The target is a DUF982 domain-containing protein from Rhizobium, possibly just one domain of it.

Target sequence: MLVTSILETELAVLSLSVQSWYRHYKAKPDDKRSEMICSAALDLFNRGHRTQEELTGMLIARFPLATVDIFIAPASPVVH

Starting minibinder sequence: NVIEELLDQFEIIYPIGKEILERLGSKEGLKKLYELFAEVEKELEKAGDDEEEIFRIVQEARKEVAEIIREVIKEKQ

The two are predicted to dock like this:
């Protein structure tokens, strides 16, 4: 369930946590990566994880870049 | 690289707002978000490399996204 209202400071916490995820993995911005990580951040926020530090830590631990890229990658692995 | 950081932050505000409005099931809210994003991009183009103006635009955009979400929640009550 979504909270009944959202403050601009709460949007800042969400956006900064996703930005921190990108910085941690040194990942280039990508629409599909952002879609997945933003959805995850919002899920965690709705579960009660309300600080940037907590959200960032959980995003990094649960959504490593390699895992995210597998979920969004084209189905053309190197067959070598 | 303050300008790059601000622009990266702006790029994340949109998908967060979109996800919230999709979960609320509001086509009108999504339309308002698209229109807001288009206006903010015009403002950012006019701001060029003006860090203070870019900061102001990004801060205002976040406030406006929150307002769209609040309006949609209010309508569903």
């Amino acid at each position: 369930m979504l909270v009944t209202s959202i403050l601009e400071t709460e949007l800042a916490v969400l956006s900064l946590s996703v930005q921190s995820w990108y910085r941690h993995y040194k990942a280039k911005p990508d629409d599909k990566r952002s879609e997945m990580i933003c959805s995850a951040a919002l899920d965690l926020f709705n579960r009660g994880h309300r600080t940037q530090e907590e959200l960032t830590g959980m995003l990094i631990a649960r959504f490593p870049l390699a895992t995210v890229d597998i979920f969004i990658a084209p189905a053309s692995p190197v067959v070598h | 690289n303050v300008i790059e950081e601000l622009l990266d932050q702006f790029e994340i505000i949109y998908p967060i707002g979109k996800e919230i409005l999709e979960r609320l099931g509001s086509k009108e809210g999504l339309k308002k978000l698209y229109e807001l994003f288009a206006e903010v991009e015009k403002e950012l183009e006019k701001a060029g490399d003006d860090e203070e103006e870019i900061f102001r635009i990004v801060q205002e955009a976040r406030k406006e996204v929150a307002e769209i979400i609040r309006e949609v929640i209010k309508e569903k009550q």

All structures and binding outcomes here come from computation, and none has been measured.

## Design 1: position 16

With methionine in place of Ile16, in the binder's first helix, the design is predicted to bind far better. Isoleucine lies against the target's Leu14, Ser15 and Cys38, whereas methionine keeps Leu14 and Cys38 and trades Ser15 for Leu11. A longer, unbranched side chain probably settles more easily into this hydrophobic patch. This design becomes the baseline.

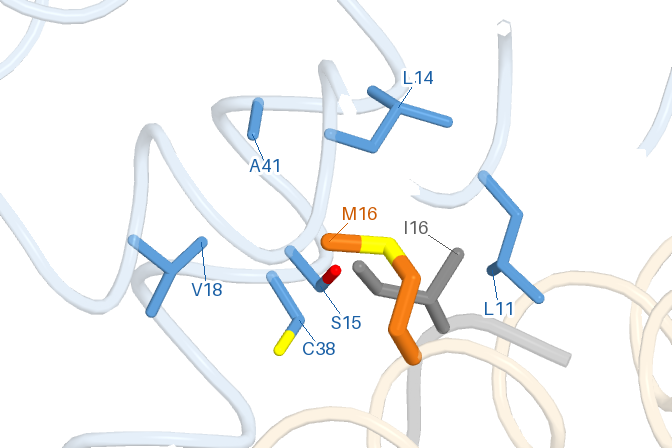
Methionine (orange) in place of Ile16 (gray), with target residues including Leu11, Leu14 and Cys38 in blue. Here and below, any dashes link polar atoms that lie close in one sampled model; the description keeps to bonds found in a majority of the models.

## Design 2: positions 12, 15 and 19

Leucine in place of Ile12, alanine in place of Pro15 and aspartate in place of Glu19 are together predicted to be tolerated, without gain. Along the first helix, Leu12 keeps the target's Val18 and Tyr22 while shifting from Ser15 to Gln19. Ala15 only grazes the target's Ser34 and Cys38, where proline rested, and Asp19 replaces packing against target Ser39 with a hydrogen bond to its backbone. These modest changes may be individually neutral or may cancel. The baseline stays.

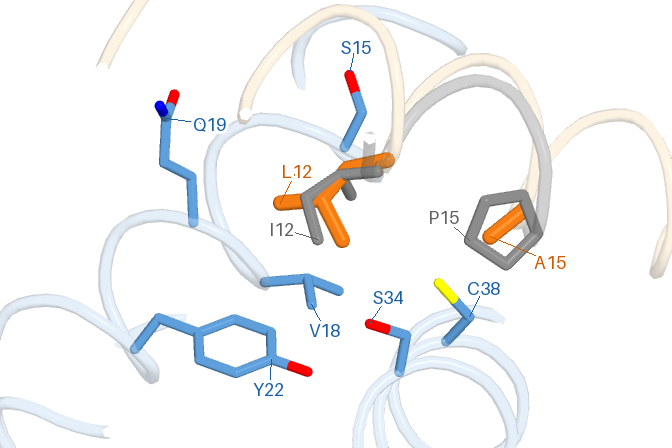
Leucine in place of Ile12 and alanine in place of Pro15, near target Val18, Tyr22, Ser34 and Cys38.

## Design 3: position 9

Leucine in place of Gln9, in the first helix, is predicted to bind about as well as the baseline. Glutamine touches the target's Leu16, and leucine extends that to Ser15 and Gln19. The wider contact brings no evident benefit, so the edit is not kept.

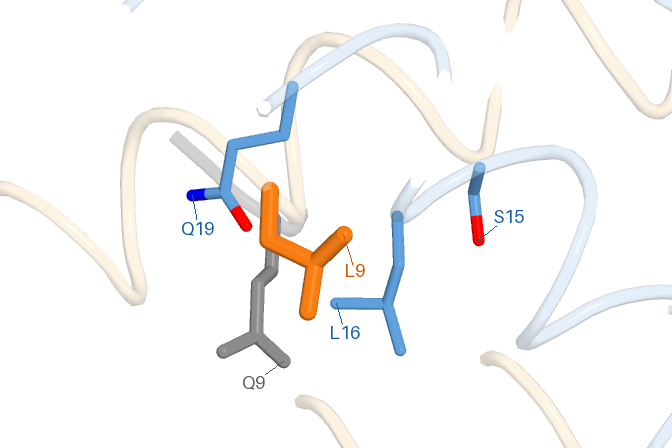
Leucine in place of Gln9, beside target Ser15, Leu16 and Gln19.

## Design 4: positions 15, 23 and 70

Aspartate in place of Pro15, asparagine in place of Arg23 and isoleucine in place of Arg70 are strongly disfavored by the calculation. Asp15 hydrogen bonds to target Ser34 but brings a negative charge close to target Asp31. Asn23 still touches target Leu42, yet loses arginine's salt bridge to Asp43 and its hydrogen bonds to Ser39. In the third helix, Ile70 keeps target Leu7 but gives up Val3 and a hydrogen bond to Thr4. Charge repulsion and lost polar contacts are both plausible causes, though no edit can be singled out. All are dropped.

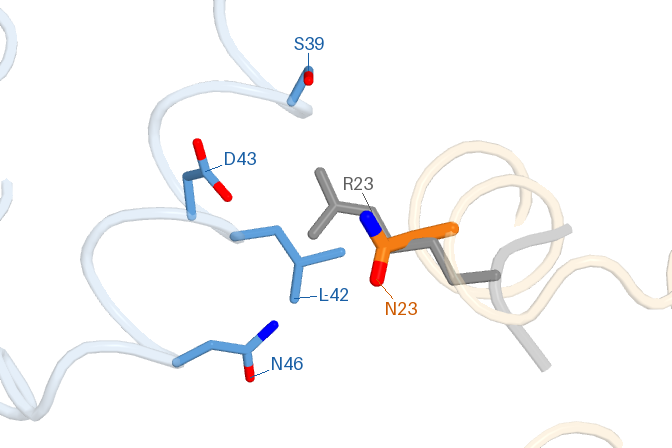
Asparagine in place of Arg23, with target Ser39, Leu42, Asp43 and Asn46.

## Design 5: position 20

Glutamine in place of Ile20, in the first helix, is predicted to be very damaging. Isoleucine rests against the target's Leu42, and glutamine touches both Leu42 and Ile6. The likely problem is chemistry: an amide between hydrophobic side chains sheds water without gaining hydrogen bonds in return. The baseline keeps isoleucine.

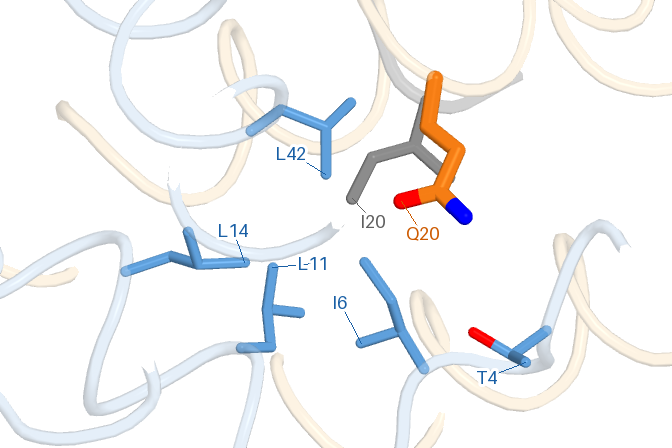
Glutamine in place of Ile20, among target Ile6, Leu11, Leu14 and Leu42.

## Design 6: position 15

Serine in place of Pro15 is predicted to be advantageous. Serine only brushes the target's Ser34 and Cys38, which proline contacts more fully, but contacts appear elsewhere: binder Asp8 with target Pro29, binder Gln9 with target Gln19, and binder Glu19 with target Cys38. Proline interrupts a helix's backbone hydrogen bonding, so removing it may let the first helix seat better. Designs 2 and 4 also remove it without gain, but with different replacements and additional edits. Ser15 joins the baseline.

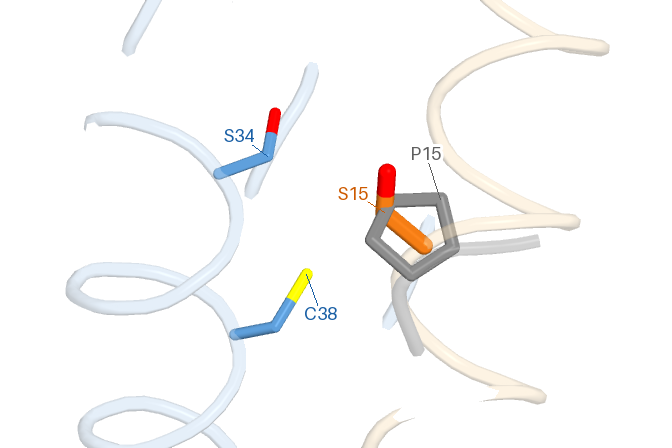
Serine in place of Pro15, opposite target Ser34 and Cys38.

## Design 7: positions 9, 63 and 65

Combining leucine in place of Gln9, arginine in place of Lys63 and alanine in place of Val65 gives a design predicted to bind better. Leu9 spans the target's Ser15, Leu16 and Gln19, where the baseline's glutamine meets only Gln19. In the third helix, Arg63 leans on target Glu8 as lysine does, and Ala65 retains little of valine's contact with target Leu11. Leu9 alone makes no difference on the earlier baseline in design 3, so the source of the gain is unclear. All three edits are carried forward.

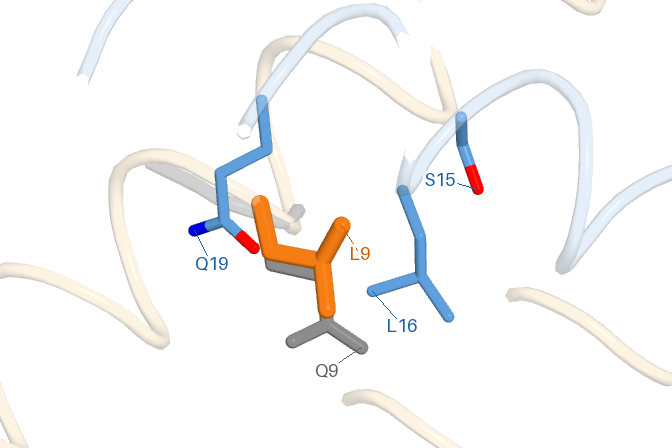
Leucine in place of Gln9, shown with target Ser15, Leu16 and Gln19.

## Design 8: position 4

Glutamine in place of Glu4, near the start of the first helix, is predicted to be tolerated. The salt bridge to target Lys28 disappears, as does the one from binder Asp8 to the same lysine. These charge pairs probably contribute little, as is common where water can reach them. The baseline is unchanged.

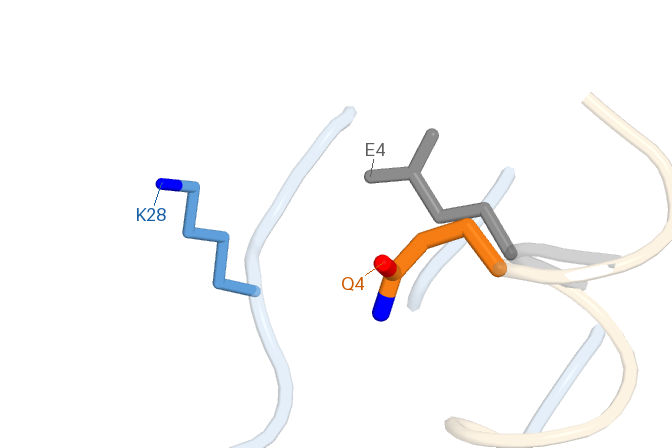
Glutamine in place of Glu4, with target Lys28.

## Design 9: position 19

Asparagine in place of Glu19 is neither favored nor disfavored by the calculation. It keeps contact with the target's Cys38 and Ser39, adds Leu42, and exchanges a hydrogen bond to Ser39 for one to the backbone of Glu35. Meanwhile, binder Glu4 and Asp8 lose their salt bridges to target Lys28. The position seems to accept different polar arrangements, and glutamate stays.

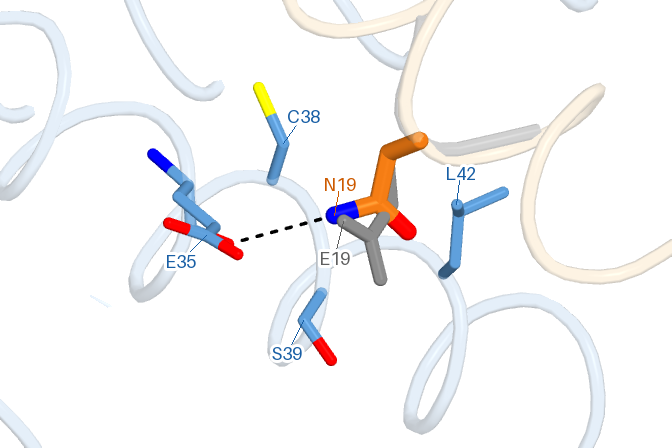
Asparagine in place of Glu19, near target Glu35, Cys38, Ser39 and Leu42.

## Design 10: positions 15, 41 and 70

With methionine in place of Ser15, glycine in place of Glu41 and glutamine in place of Arg70, predicted binding is about the same. Met15 reaches the target's Asp31, Ser34 and Glu35, a fuller contact than serine makes. Position 41, in the second helix, has no lasting contact with the target in either form. Gln70 lies against target Ile6 and hydrogen bonds to its backbone, where arginine only skims Ile6 and Leu7. Glycine's cost to helix stability could offset these additions, or they may simply matter little. None is kept.

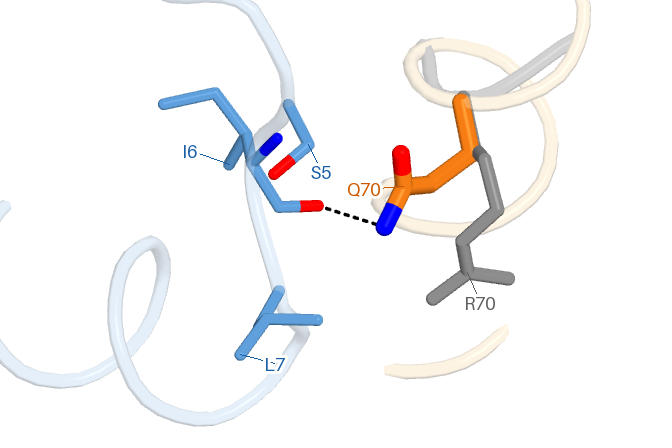
Glutamine in place of Arg70, beside target Ser5, Ile6 and Leu7.

## Design 11: positions 5, 24 and 73

Glutamine in place of Glu5, valine in place of Leu24 and leucine in place of Ile73 are predicted to be tolerated as a set. Gln5 preserves the backbone hydrogen bond to target Gln19 but loses the salt bridge to target Arg23. Position 24 stays out of the interface, and Leu73 lets go of the target's Thr4 and Ser5. Neither lost interaction appears essential. The baseline stands.

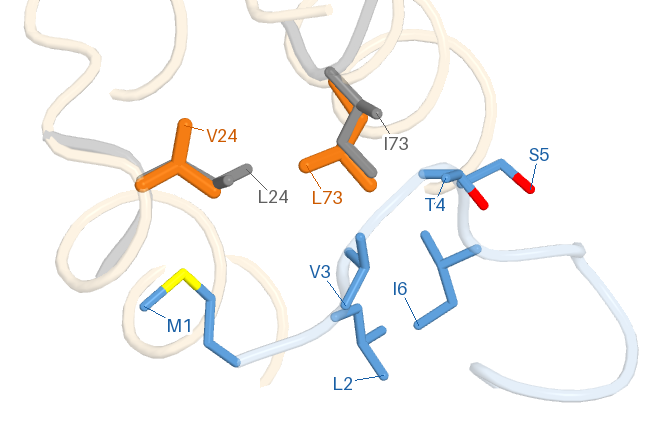
Leucine in place of Ile73 and valine in place of Leu24, with target Met1 through Ile6.

## Design 12: position 8

Valine in place of Asp8, in the first helix, leaves predicted binding essentially level. Contact with target Pro29 survives, while the salt bridges from binder Asp8 and Glu4 to target Lys28 are lost. As in design 8, pairing with that lysine looks dispensable. The edit is not adopted.

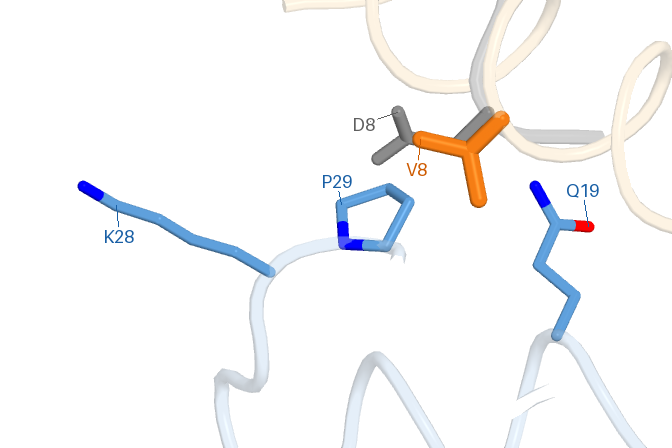
Valine in place of Asp8, near target Gln19, Lys28 and Pro29.

## Design 13: position 9

A design with histidine in place of Leu9 is predicted to bind no better and no worse. Histidine covers the same target residues, Ser15, Leu16 and Gln19, and adds a hydrogen bond to Ser15. This partly polar surface apparently suits either side chain, and leucine remains.

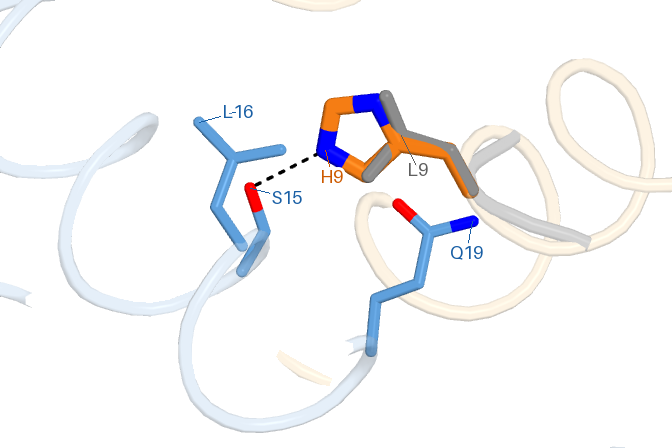
Histidine in place of Leu9, against target Ser15, Leu16 and Gln19.

## Design 14: position 73

Valine in place of Ile73, late in the third helix, is predicted to be tolerated. The shorter side chain hardly reaches the target's Thr4 and Ser5, on which isoleucine rests. Together with design 11, this suggests that the contact carries little weight. The baseline retains isoleucine.

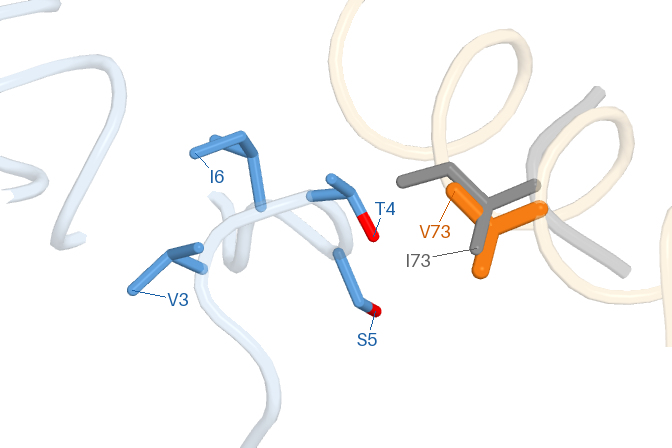
Valine in place of Ile73, alongside target Val3, Thr4, Ser5 and Ile6.

## Design 15: position 62

With tyrosine in place of Arg62, in the third helix, the design is predicted to bind worse. Tyrosine maintains contact with the target's Leu11 and Ala12 and hydrogen bonds to the Ala12 backbone, but the salt bridge to Glu8 is gone. Arginine probably fits because it offers both a nonpolar stem and a positive tip, and a rigid, neutral ring supplies only the packing. The edit is discarded.

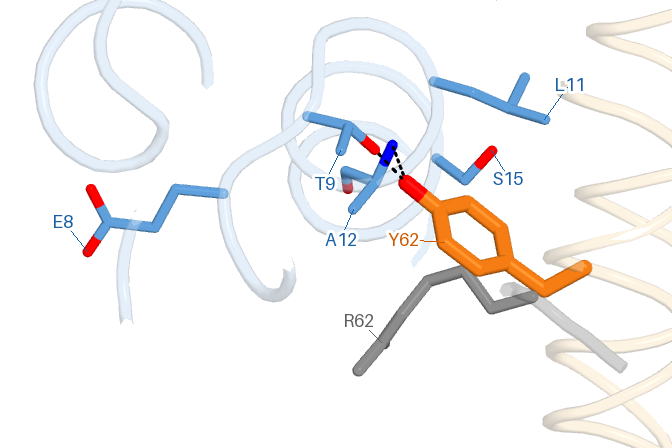
Tyrosine in place of Arg62, near target Glu8, Leu11 and Ala12.

## Design 16: position 5

Aspartate in place of Glu5, in the first helix, is predicted to be neutral. Both the backbone hydrogen bond to target Gln19 and the salt bridge to target Arg23 persist, so the shorter acid seems to do the same job. The baseline does not change.

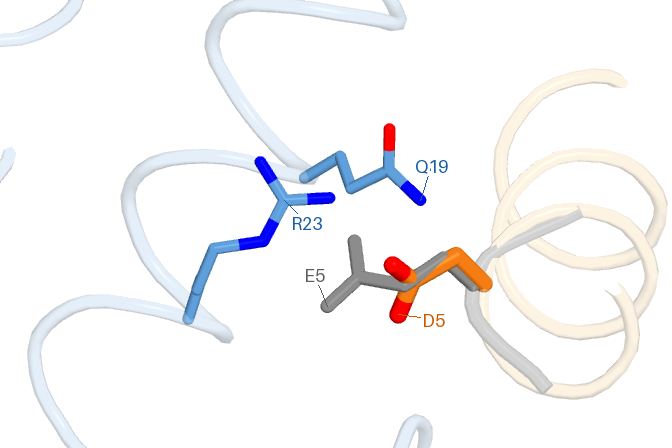
Aspartate in place of Glu5, with target Gln19 and Arg23.

## Design 17: position 70

Glutamine in place of Arg70, now on its own, is predicted to bind much like the baseline. Arginine's faint contact with the target's Ile6 and Leu7 gives way to a hydrogen bond to the Ile6 backbone. That bond may merely replace one to water. Arginine stays.

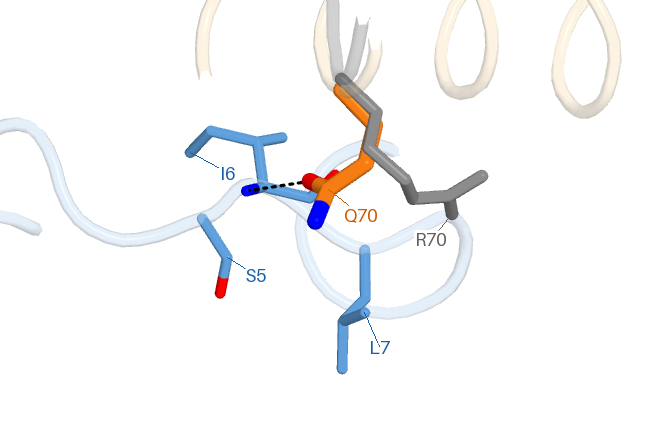
Glutamine in place of Arg70, shown with target Ser5, Ile6 and Leu7.

## Design 18: positions 8, 13 and 16

Methionine in place of Asp8, histidine in place of Ile13 and lysine in place of Met16 are together predicted to be severely damaging. The calculation cannot place this binder reliably, so its new contacts are unknown. In the baseline, Asp8 meets the target's Lys28 and Pro29, Ile13 lightly touches its Leu11 and Ser15, and Met16 sits among its Leu11, Leu14 and Cys38. A charge in that hydrophobic patch is the likeliest cause, although the lysine is not tested alone. The edits are rejected.

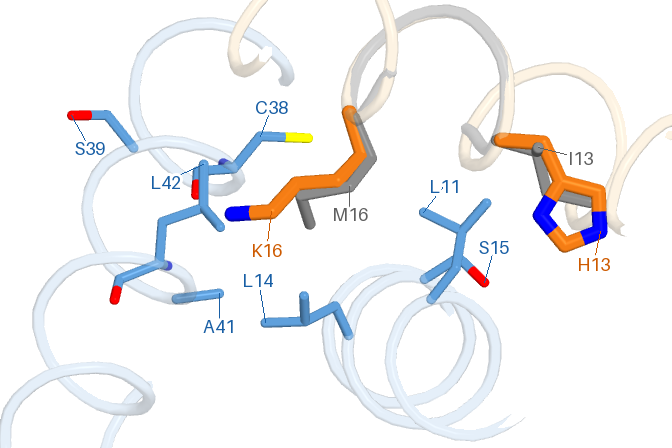
Lysine in place of Met16 and histidine in place of Ile13, laid onto the baseline's pose near target Leu11, Leu14, Ser15 and Cys38.

## What this target wants from a binder

The best design overall is design 7, which is predicted to bind far better than the start and has a confidently modelled interface. It carries Leu9, Ser15, Met16, Arg63 and Ala65.

Final sequence: NVIEELLDLFEIIYSMGKEILERLGSKEGLKKLYELFAEVEKELEKAGDDEEEIFRIVQEARREAAEIIREVIKEKQ

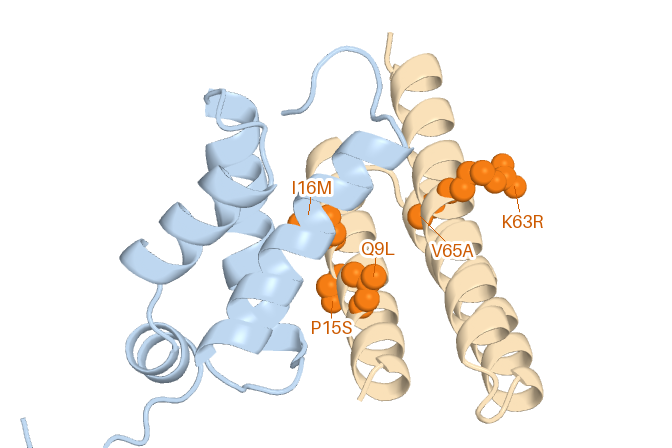
The whole final complex, with the target pale blue, the binder pale orange and the side chains that differ from the start as orange spheres.

The predictions favor a hydrophobic center on the binder's first helix, with methionine at 16 against the target's Leu11, Leu14 and Cys38, and isoleucine at 20 against its Leu42. Binder Ile12 extends this surface to target Val18 and Tyr22, and serine is preferred to proline at binder position 15. On the third helix, arginine at 62, paired with target Glu8, is favored over tyrosine. Binder Arg23, which engages target Ser39 and Asp43, also looks worth keeping, though that evidence comes from combined edits.

Binder positions 4, 5, 8, 9, 19, 70 and 73 are predicted to accept some variation, and an added contact there need not help. The predictions argue against a polar side chain at 20 and against giving up the arginine at 62. Less certainly, they also argue against a charge at 16, a short neutral side chain at 23 and an acid at 15 beside target Asp31.